Student: The target is the regulatory protein SoxS: MAKVALDMQAALERRRRTGEAGTTTSRILARGAGWSVADVICTAGPRDRPFEERHAQHSIAVVLSGSFQYRTTTGGGVMTPGAIMLGNPGQCFECGHAHGEGDHCVAFWFSPDYFERIVADAGVRGRLNFRTPRLPPVRAMAPLVAAAGVGTEVERSEAAWEELGILLLGEAVQSSGDVTRGPRTPPHAEARVSAAVRAIEAMPDAPHTLASLAAASGVSPFHFLRTFRQVAGVTPHQYVLRARLRAAAWQLATPTPVRILDVALDSGFGEASNFDRAFRTEFGVSPRAYRQRFVEP

The starting minibinder is: MLTLEEIKEAIEELYKKYDPNGVKELSPEIKKLIKDNGYGFVVGFEKDDDGNLYLYVYVYDPDDDDEFDLEFLL

Co-folded model of the target and the binder:
């Protein structure tokens, strides 16, 4: 189990022992001129009222574990691990945890001047705001999501955090328009997808299939495929692959070397060659090269 | 050996070649072709919000993001 998932679980257990209402706690990871990043754990669950967030600055929240519902004037949906929530200055989000407890995010904040500078450098002149409230858990974002999660466990320099923030911001402004405006998703659809995501994240290596996930949700495979794609922004197959490879990346991020074969098996791959190819496609480097970044001399 | 695009084209051509009212399921030969090339699939019937019945076909690469789906109005 990756430490990211354990941190959220520990906070939820503490809440259960104390009987407290759901809360959000944050720990500053780094800050610089015009930007900051924090490790944020929320223990809200189905018994807690939805709450409103309003961001004074541009924000990017990388979802590492758990899930939550969000609503804005332009639409609503579910934030899942691997997804990225995008906030514009003055925008209201209503957030809730109707379909499960807790979430763990790494959140970046950018001043207006900083945002303008990075957007100009990314070649998207004149862009003042993100065009969508969410980036779904697509392959293109996977290296950045994995890096954010590693950063909650392994100390990173201010420069390394700023670099990650710049990369996330660049992808967010360049990827605008990926999420199409569709009909509002029914509450039952959000509940089904949240449950499936939480099941996948609890055991990414389990033999999740479209058929098994649909059966557990009480709907046909095609209905589940369409509903999951609409809510999560990727198919169930793509999500399972994303979750497996993210878990593998976090497992490799350790000062003590781990065997690549063990990581492949723990991630649900039957052969090391298939794992190696999938990992390279996802993260741009081999599992061995990725691991070497964290091994102490 | 065949790519997902080649398999997609084969399924589409089968549907065009045979009367849509006569195609009630994916043929055993196409199912075998998908499996022989290392892909997974799901086939079934679904209704849309307007009550139209479709034969759907979903094919995916188990080790990659590659996939496609097709719907044939019945």
């Amino acid at each position: 189990m990756a430490k990211v998932a354990l941190d959220m679980q520990a906070a939820l257990e503490r809440r259960r022992r104390t009987g407290e209402a759901g809360t959000t706690t944050s720990r500053i990871l780094a800050r610089g001129a015009g930007w900051s990043v924090a490790d944020v754990i929320c223990t809200a669950g189905p018994r807690d009222r939805p709450f409103e967030e309003r961001h004074a600055q541009h924000s990017i929240a990388v979802v590492l574990s758990g899930s939550f519902q969000y609503r804005t004037t332009t639409g609503g949906g579910v934030m899942t691990p691997g997804a990225i929530m995008l906030g514009n200055p003055g925008q209201c989000f209503e957030c809730g945890h109707a379909h499960g407890e807790g979430d763990h995010c790494v959140a970046f904040w950018f001043s207006p001047d900083y945002f303008e500078r990075i957007v100009a450098d990314a070649g998207v002149r004149g862009r003042l705001n993100f065009r969508t409230p969410r980036l779904p858990p697509v392959r293109a974002m996977a290296p950045l999501v994995a890096a954010a999660g590693v950063g909650t466990e392994v100390e990173r320099s201010e420069a390394a955090w700023e670099e990650l923030g710049i990369l996330l911001l660049g992808e967010a402004v360049q990827s605008s328009g990926d999420v199409t405006r569709g009909p509002r998703t029914p509450p039952h659809a959000e509940a089904r997808v949240s449950a499936a995501v939480r099941a996948i994240e609890a055991m990414p290596d389990a033999p999740h299939t479209l058929a098994s996930l649909a059966a557990a949700s009480g709907v046909s495979p095609f209905h589940f495929l369409r509903t999951f794609r609409q809510v999560a922004g990727v198919t169930p197959h793509q999500y399972v692959l994303r979750a497996r490879l993210r878990a593998a990346a976090w497992q490799l991020a350790t000062p003590t070397p781990v065997r690549i074969l063990d990581v492949a098996l723990d991630s649900g791959f039957g052969e090391a060659s298939n794992f190696d190819r999938a990992f390279r496609t996802e993260f741009g480097v081999s599992p061995r090269a990725y691991r070497q970044r964290f091994v102490e001399p | 050996m065949l790519t997902l695009e080649e398999i997609k084209e084969a399924i589409e051509e089968l549907y065009k070649k045979y009367d849509p009212n006569g195609v009630k399921e994916l043929s055993p030969e196409i199912k075998k072709l998908i499996k022989d090339n290392g892909y997974g699939f799901v086939v079934g019937f679904e209704k849309d919000d307007d009550g139209n019945l479709y034969l759907y076909v979903y094919v995916y690469d188990p080790d990659d993001d590659d996939e496609f789906d097709l719907e044939f109005l019945l």

Tutor: All structures and binding effects here are computed predictions, not experimental findings.

Student: What happens with leucine in place of both binder Tyr56, which touches target Phe222, and binder Tyr58, which touches target Leu210 and Leu225?

Tutor: The predicted loss is large. No reliable complex emerges, suggesting that at least one ring matters on this hydrophobic patch.

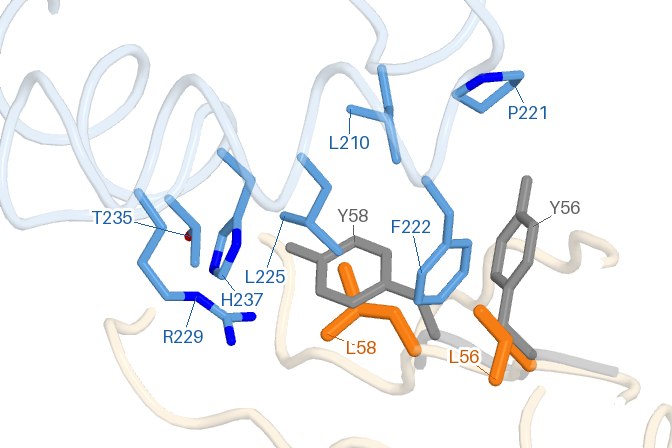
Leucine at binder positions 56 and 58 near target Leu210, Phe222 and Leu225, with old side chains gray, new ones orange and target residues blue. The close-ups each come from a single predicted structure, whose polar contacts are dashed; the text counts only contacts that most of the models share.

Student: Binder Glu46 contacts target Ser220 and Phe222, while binder Asp64 and Asp65 pair with target Arg139. What about tyrosine in place of Glu46 and Asp65, proline in place of Asp64, and leucine in place of Tyr56?

Tutor: Again, a large predicted loss. The binder's placement is uncertain; removing three acids may contribute, but no mutation is isolated.

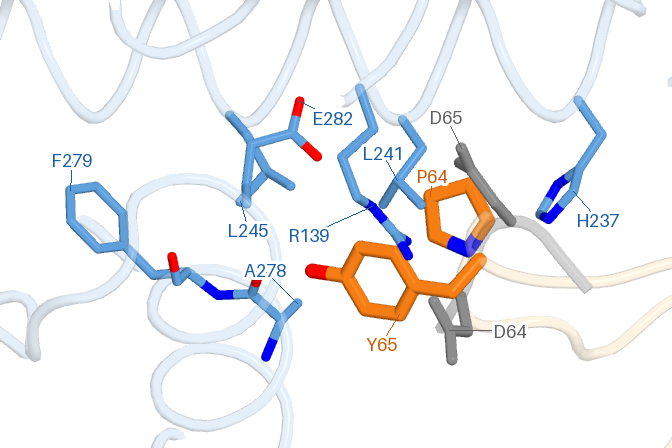
Binder Pro64 and Tyr65, overlaid on the template's pose, near target Arg139 and His237.

Student: And glutamine in place of Asp65, which also pairs with target Arg242, plus serine in place of Glu67, which hydrogen-bonds to target Thr235 and Gln238?

Tutor: That brings a large predicted loss, with no dependable arrangement. Neutral glutamine cannot form salt bridges, which may partly explain it.

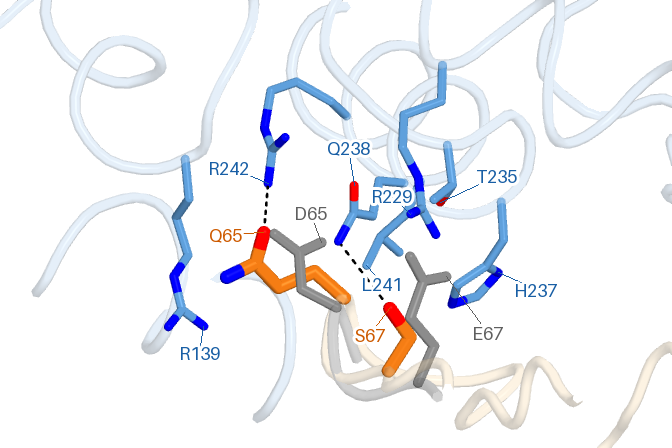
Binder Gln65 and Ser67 near target Arg139, Gln238 and Arg242.

Student: Binder Lys16 has no stable partner, while binder Asp63 meets target Asn274 and Arg277. What of glutamate in place of Lys16 and tyrosine in place of Asp63?

Tutor: Predicted binding is essentially unchanged, so the starting design remains our template. Tyr63 lies against target Phe269 and hydrogen-bonds to Asn274, perhaps offsetting the lost salt bridge to Arg277.

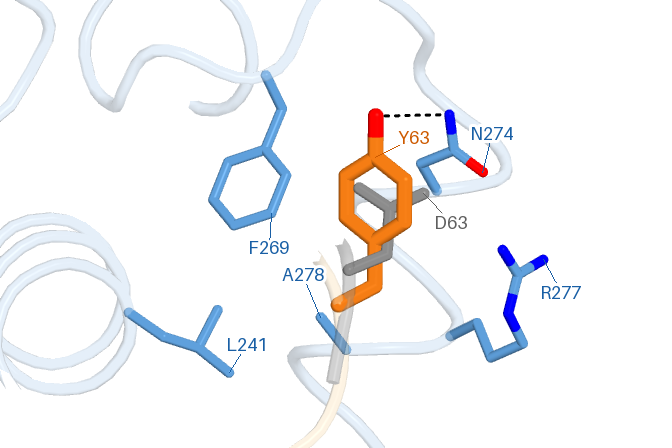
Binder Tyr63 near target Phe269, Asn274 and Arg277.

Student: How about tyrosine in place of Val42, which grazes target Leu210 and Pro221, and glutamate in place of Asp49, which lacks lasting contacts?

Tutor: A predicted gain makes this mutant the template. Tyr42 rests against both target residues, while Glu49 finds no consistent partner, so the ring's longer reach is the likelier cause.

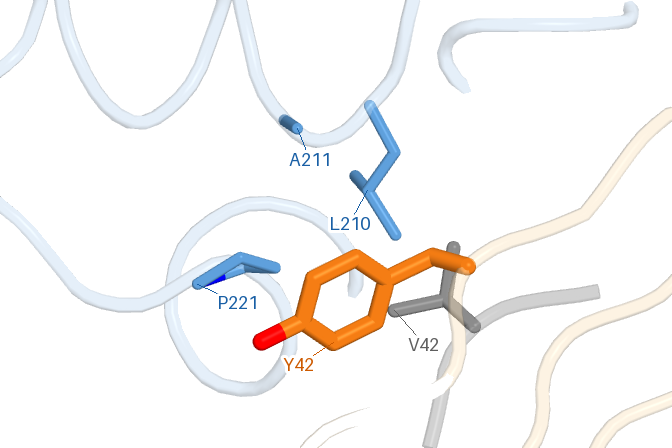
Binder Tyr42 near target Leu210, Ala211 and Pro221.

Student: What about asparagine in place of Asp63 and serine in place of Asp65, two partners of target arginines?

Tutor: A large loss is predicted. Ser65 hydrogen-bonds to target Arg139, but both positions lose their salt bridges. Since position 63 tolerates neutral tyrosine, the charge at 65 probably matters more.

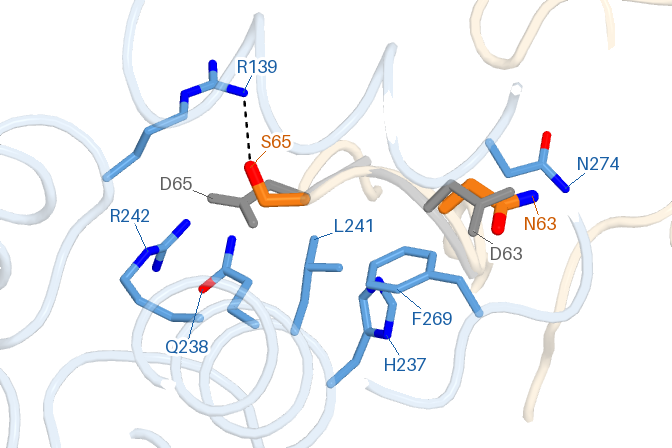
Binder Asn63 and Ser65 near target Arg139, Arg242 and Asn274.

Student: Suppose we put phenylalanine in place of Tyr56, beside target Phe222, and tyrosine in place of Asp63, beside target Asn274 and Arg277?

Tutor: The pair gives a predicted gain and joins the template. Phe56 contacts target Leu210, Pro221, Phe222 and Leu225, and Tyr63 again meets target Phe269 and Asn274. Given the earlier Tyr63 mutant's even result, Phe56 probably helps most, settling among nonpolar residues without a hydroxyl to bury.

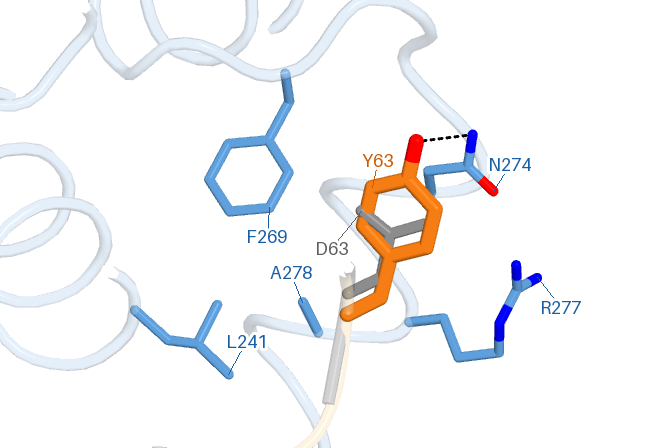
Binder Tyr63 beside target Leu241, Phe269 and Asn274.

Student: Binder Glu46, Asp64, Glu67 and Asp69 contact target Ser220, Arg139, Thr235 and Leu225, respectively. What follows from aspartate in place of Glu46, serine in place of Asp64, proline in place of Glu67 and glutamate in place of Asp69?

Tutor: A large predicted loss. Asp46 and Glu69 pair with target Arg226 and Arg229, but the mutated residues give up their bonds to Ser220, Arg139 and Thr235. Proline may also distort its strand.

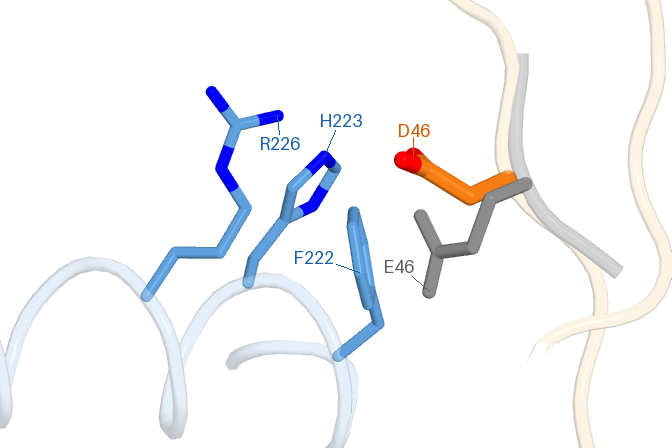
Binder Asp46 near target Phe222 and Arg226, with the template overlaid on the new pose.

Student: And lysine in place of Glu12, which has no regular target contact, with leucine in place of Tyr58, against target Leu210 and Leu225?

Tutor: The prediction hardly moves, and the template stays. Leu58 still touches target Leu210, so a smaller hydrophobic residue may suffice. That points toward position 56 in the double-leucine mutant, though the templates differ.

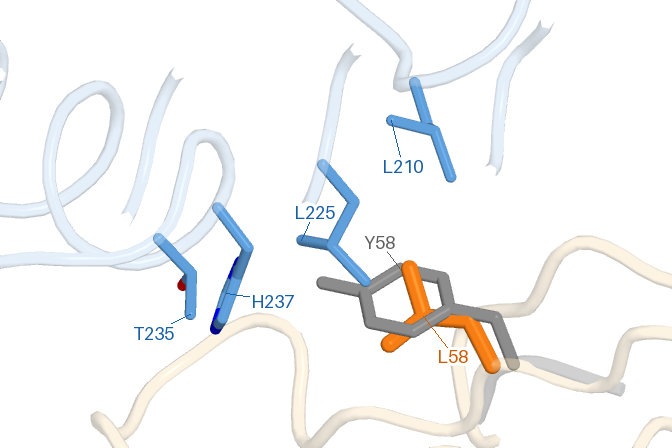
Binder Leu58 near target Leu210 and Leu225.

Student: Binder Tyr42 touches target Ala211 and Pro221, binder Phe56 and Glu71 touch target Phe222, and binder Asp64 pairs with target Arg139. What about lysine in place of Tyr42, tyrosine in place of Phe56, arginine in place of Asp64 and aspartate in place of Glu71?

Tutor: This mutant shows a large predicted loss and no trustworthy binding geometry. Arg64 may repel target Arg139, and the hydrophobic patch may disfavor more polar partners.

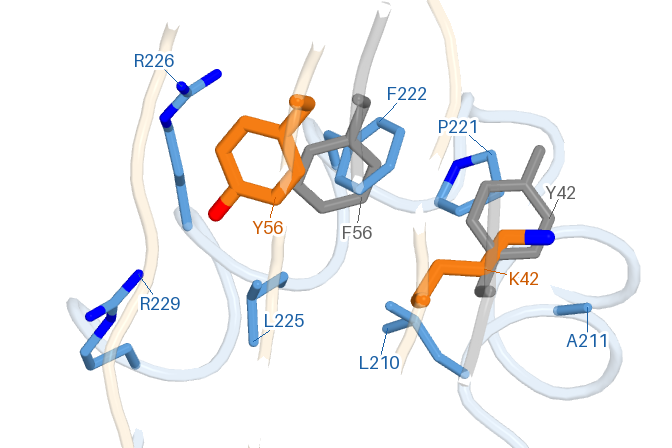
Binder Lys42 and Tyr56 near target Leu210, Pro221 and Phe222.

Student: What about methionine in place of both Tyr42 and Phe56 on that patch, with leucine in place of both Tyr60, against target His237, and Pro62, which skims target His237 and Leu241?

Tutor: Together they produce a predicted loss. The leucines keep similar contacts and Met42 adds some, but Met56 retains only target Phe222. A flexible chain may cover the patch less well than phenylalanine.

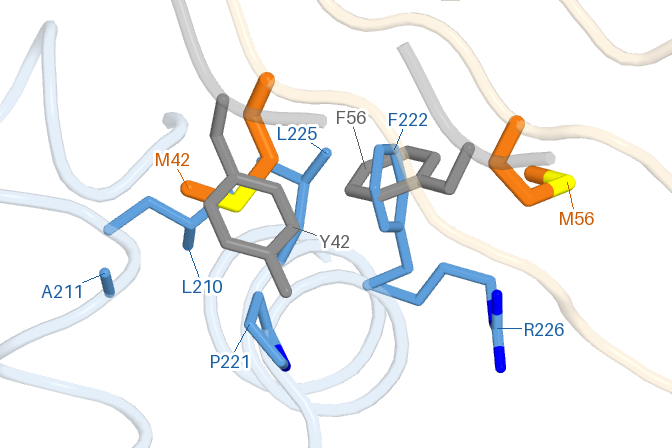
Binder Met42 and Met56 near target Leu210, Pro221 and Phe222.

Student: Consider aspartate in place of Gly22, isoleucine in place of Tyr54, glutamate in place of Asp61 and lysine in place of Leu73. Only Asp61 has a steady contact, a backbone hydrogen bond to target His237.

Tutor: A gain is predicted, and all four enter the template. Glu61 keeps that bond, while Asp22 and Lys73 remain unengaged. Binder Ile54 and Asp48 now touch target Phe222; enclosing that ring may help, although no single mutation can be credited.

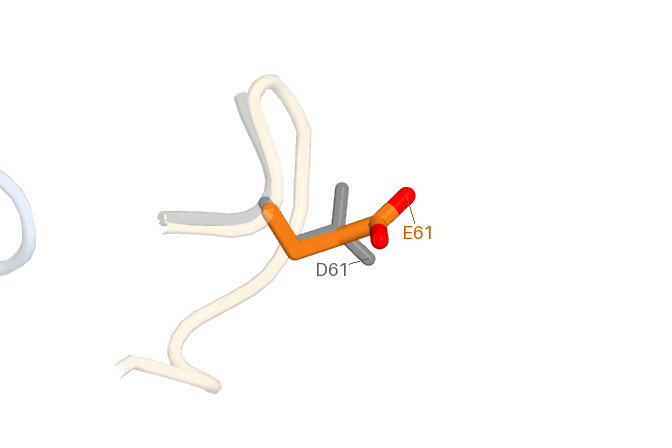
Glutamate in place of binder Asp61, with no target residue near enough to draw.

Student: Binder Glu49 now meets target Phe222 and Arg226. What about threonine in place of Glu49, aspartate in place of Glu61 by target His237, and tyrosine in place of both Phe56, on the hydrophobic patch, and Glu67, by target Thr235?

Tutor: The result is a predicted loss. Asp61 keeps the backbone bond and Tyr67 hydrogen-bonds to target Arg229, but Thr49 lacks the salt bridge to target Arg226, and Tyr56 touches only target Phe222. Either could contribute.

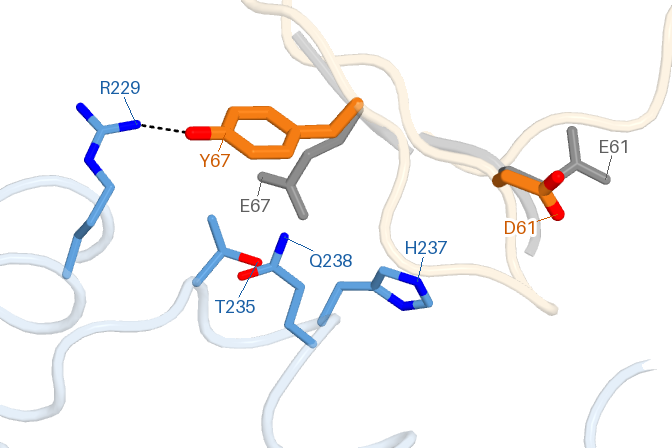
Binder Asp61 and Tyr67 with target Arg229, Thr235 and His237.

Student: Binder Asp69 now pairs with target Arg229. What of serine in place of Asp69, glutamine in place of Glu49 and leucine in place of Asp65, all arginine partners, plus valine in place of Glu61 by target His237?

Tutor: Here too a loss is predicted. Val61 preserves the backbone bond, and Leu65 lies against target Arg139, Gln238, Leu241 and Arg242. That packing apparently cannot replace the salt bridges lost at three positions.

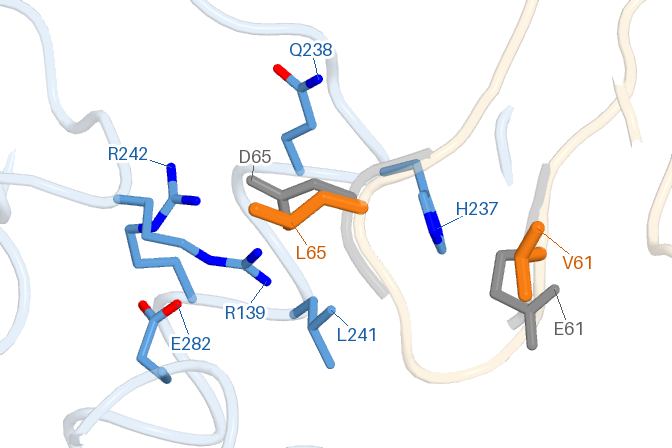
Binder Val61 and Leu65 with target Arg139, His237 and Arg242.

Student: Which design is best overall?

Tutor: The template carrying Asp22, Tyr42, Glu49, Ile54, Phe56, Glu61, Tyr63 and Lys73, with a confidently modelled interface and a large predicted gain over the start: MLTLEEIKEAIEELYKKYDPNDVKELSPEIKKLIKDNGYGFYVGFEKDEDGNLILFVYVYEPYDDDEFDLEFKL

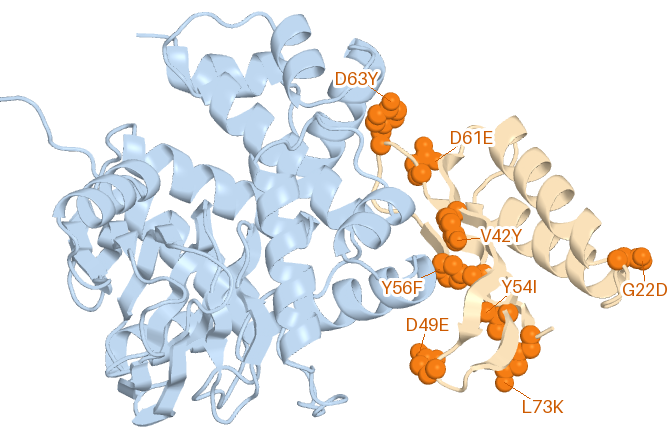
The final complex, with the target pale blue, the binder pale orange and side chains changed from the start as orange spheres.

Student: So what does SoxS want from a binder?

Tutor: The predictions favor hydrophobic cover over target Leu210, Pro221, Phe222 and Leu225, supplied by binder Tyr42, Ile54, Phe56 and either tyrosine or leucine at 58. They also favor acids facing arginines: binder Asp64 and especially Asp65 near target Arg139, and probably binder Glu49 and Asp69 near target Arg226 and Arg229. Binder Glu46 and Glu67 add hydrogen bonds, while position 63 accepts aspartate or tyrosine.

They disfavor removing the negative charge at 64 or 65, or replacing Glu46, Phe56 or Glu67, although each warning is inferred from mutants carrying several changes.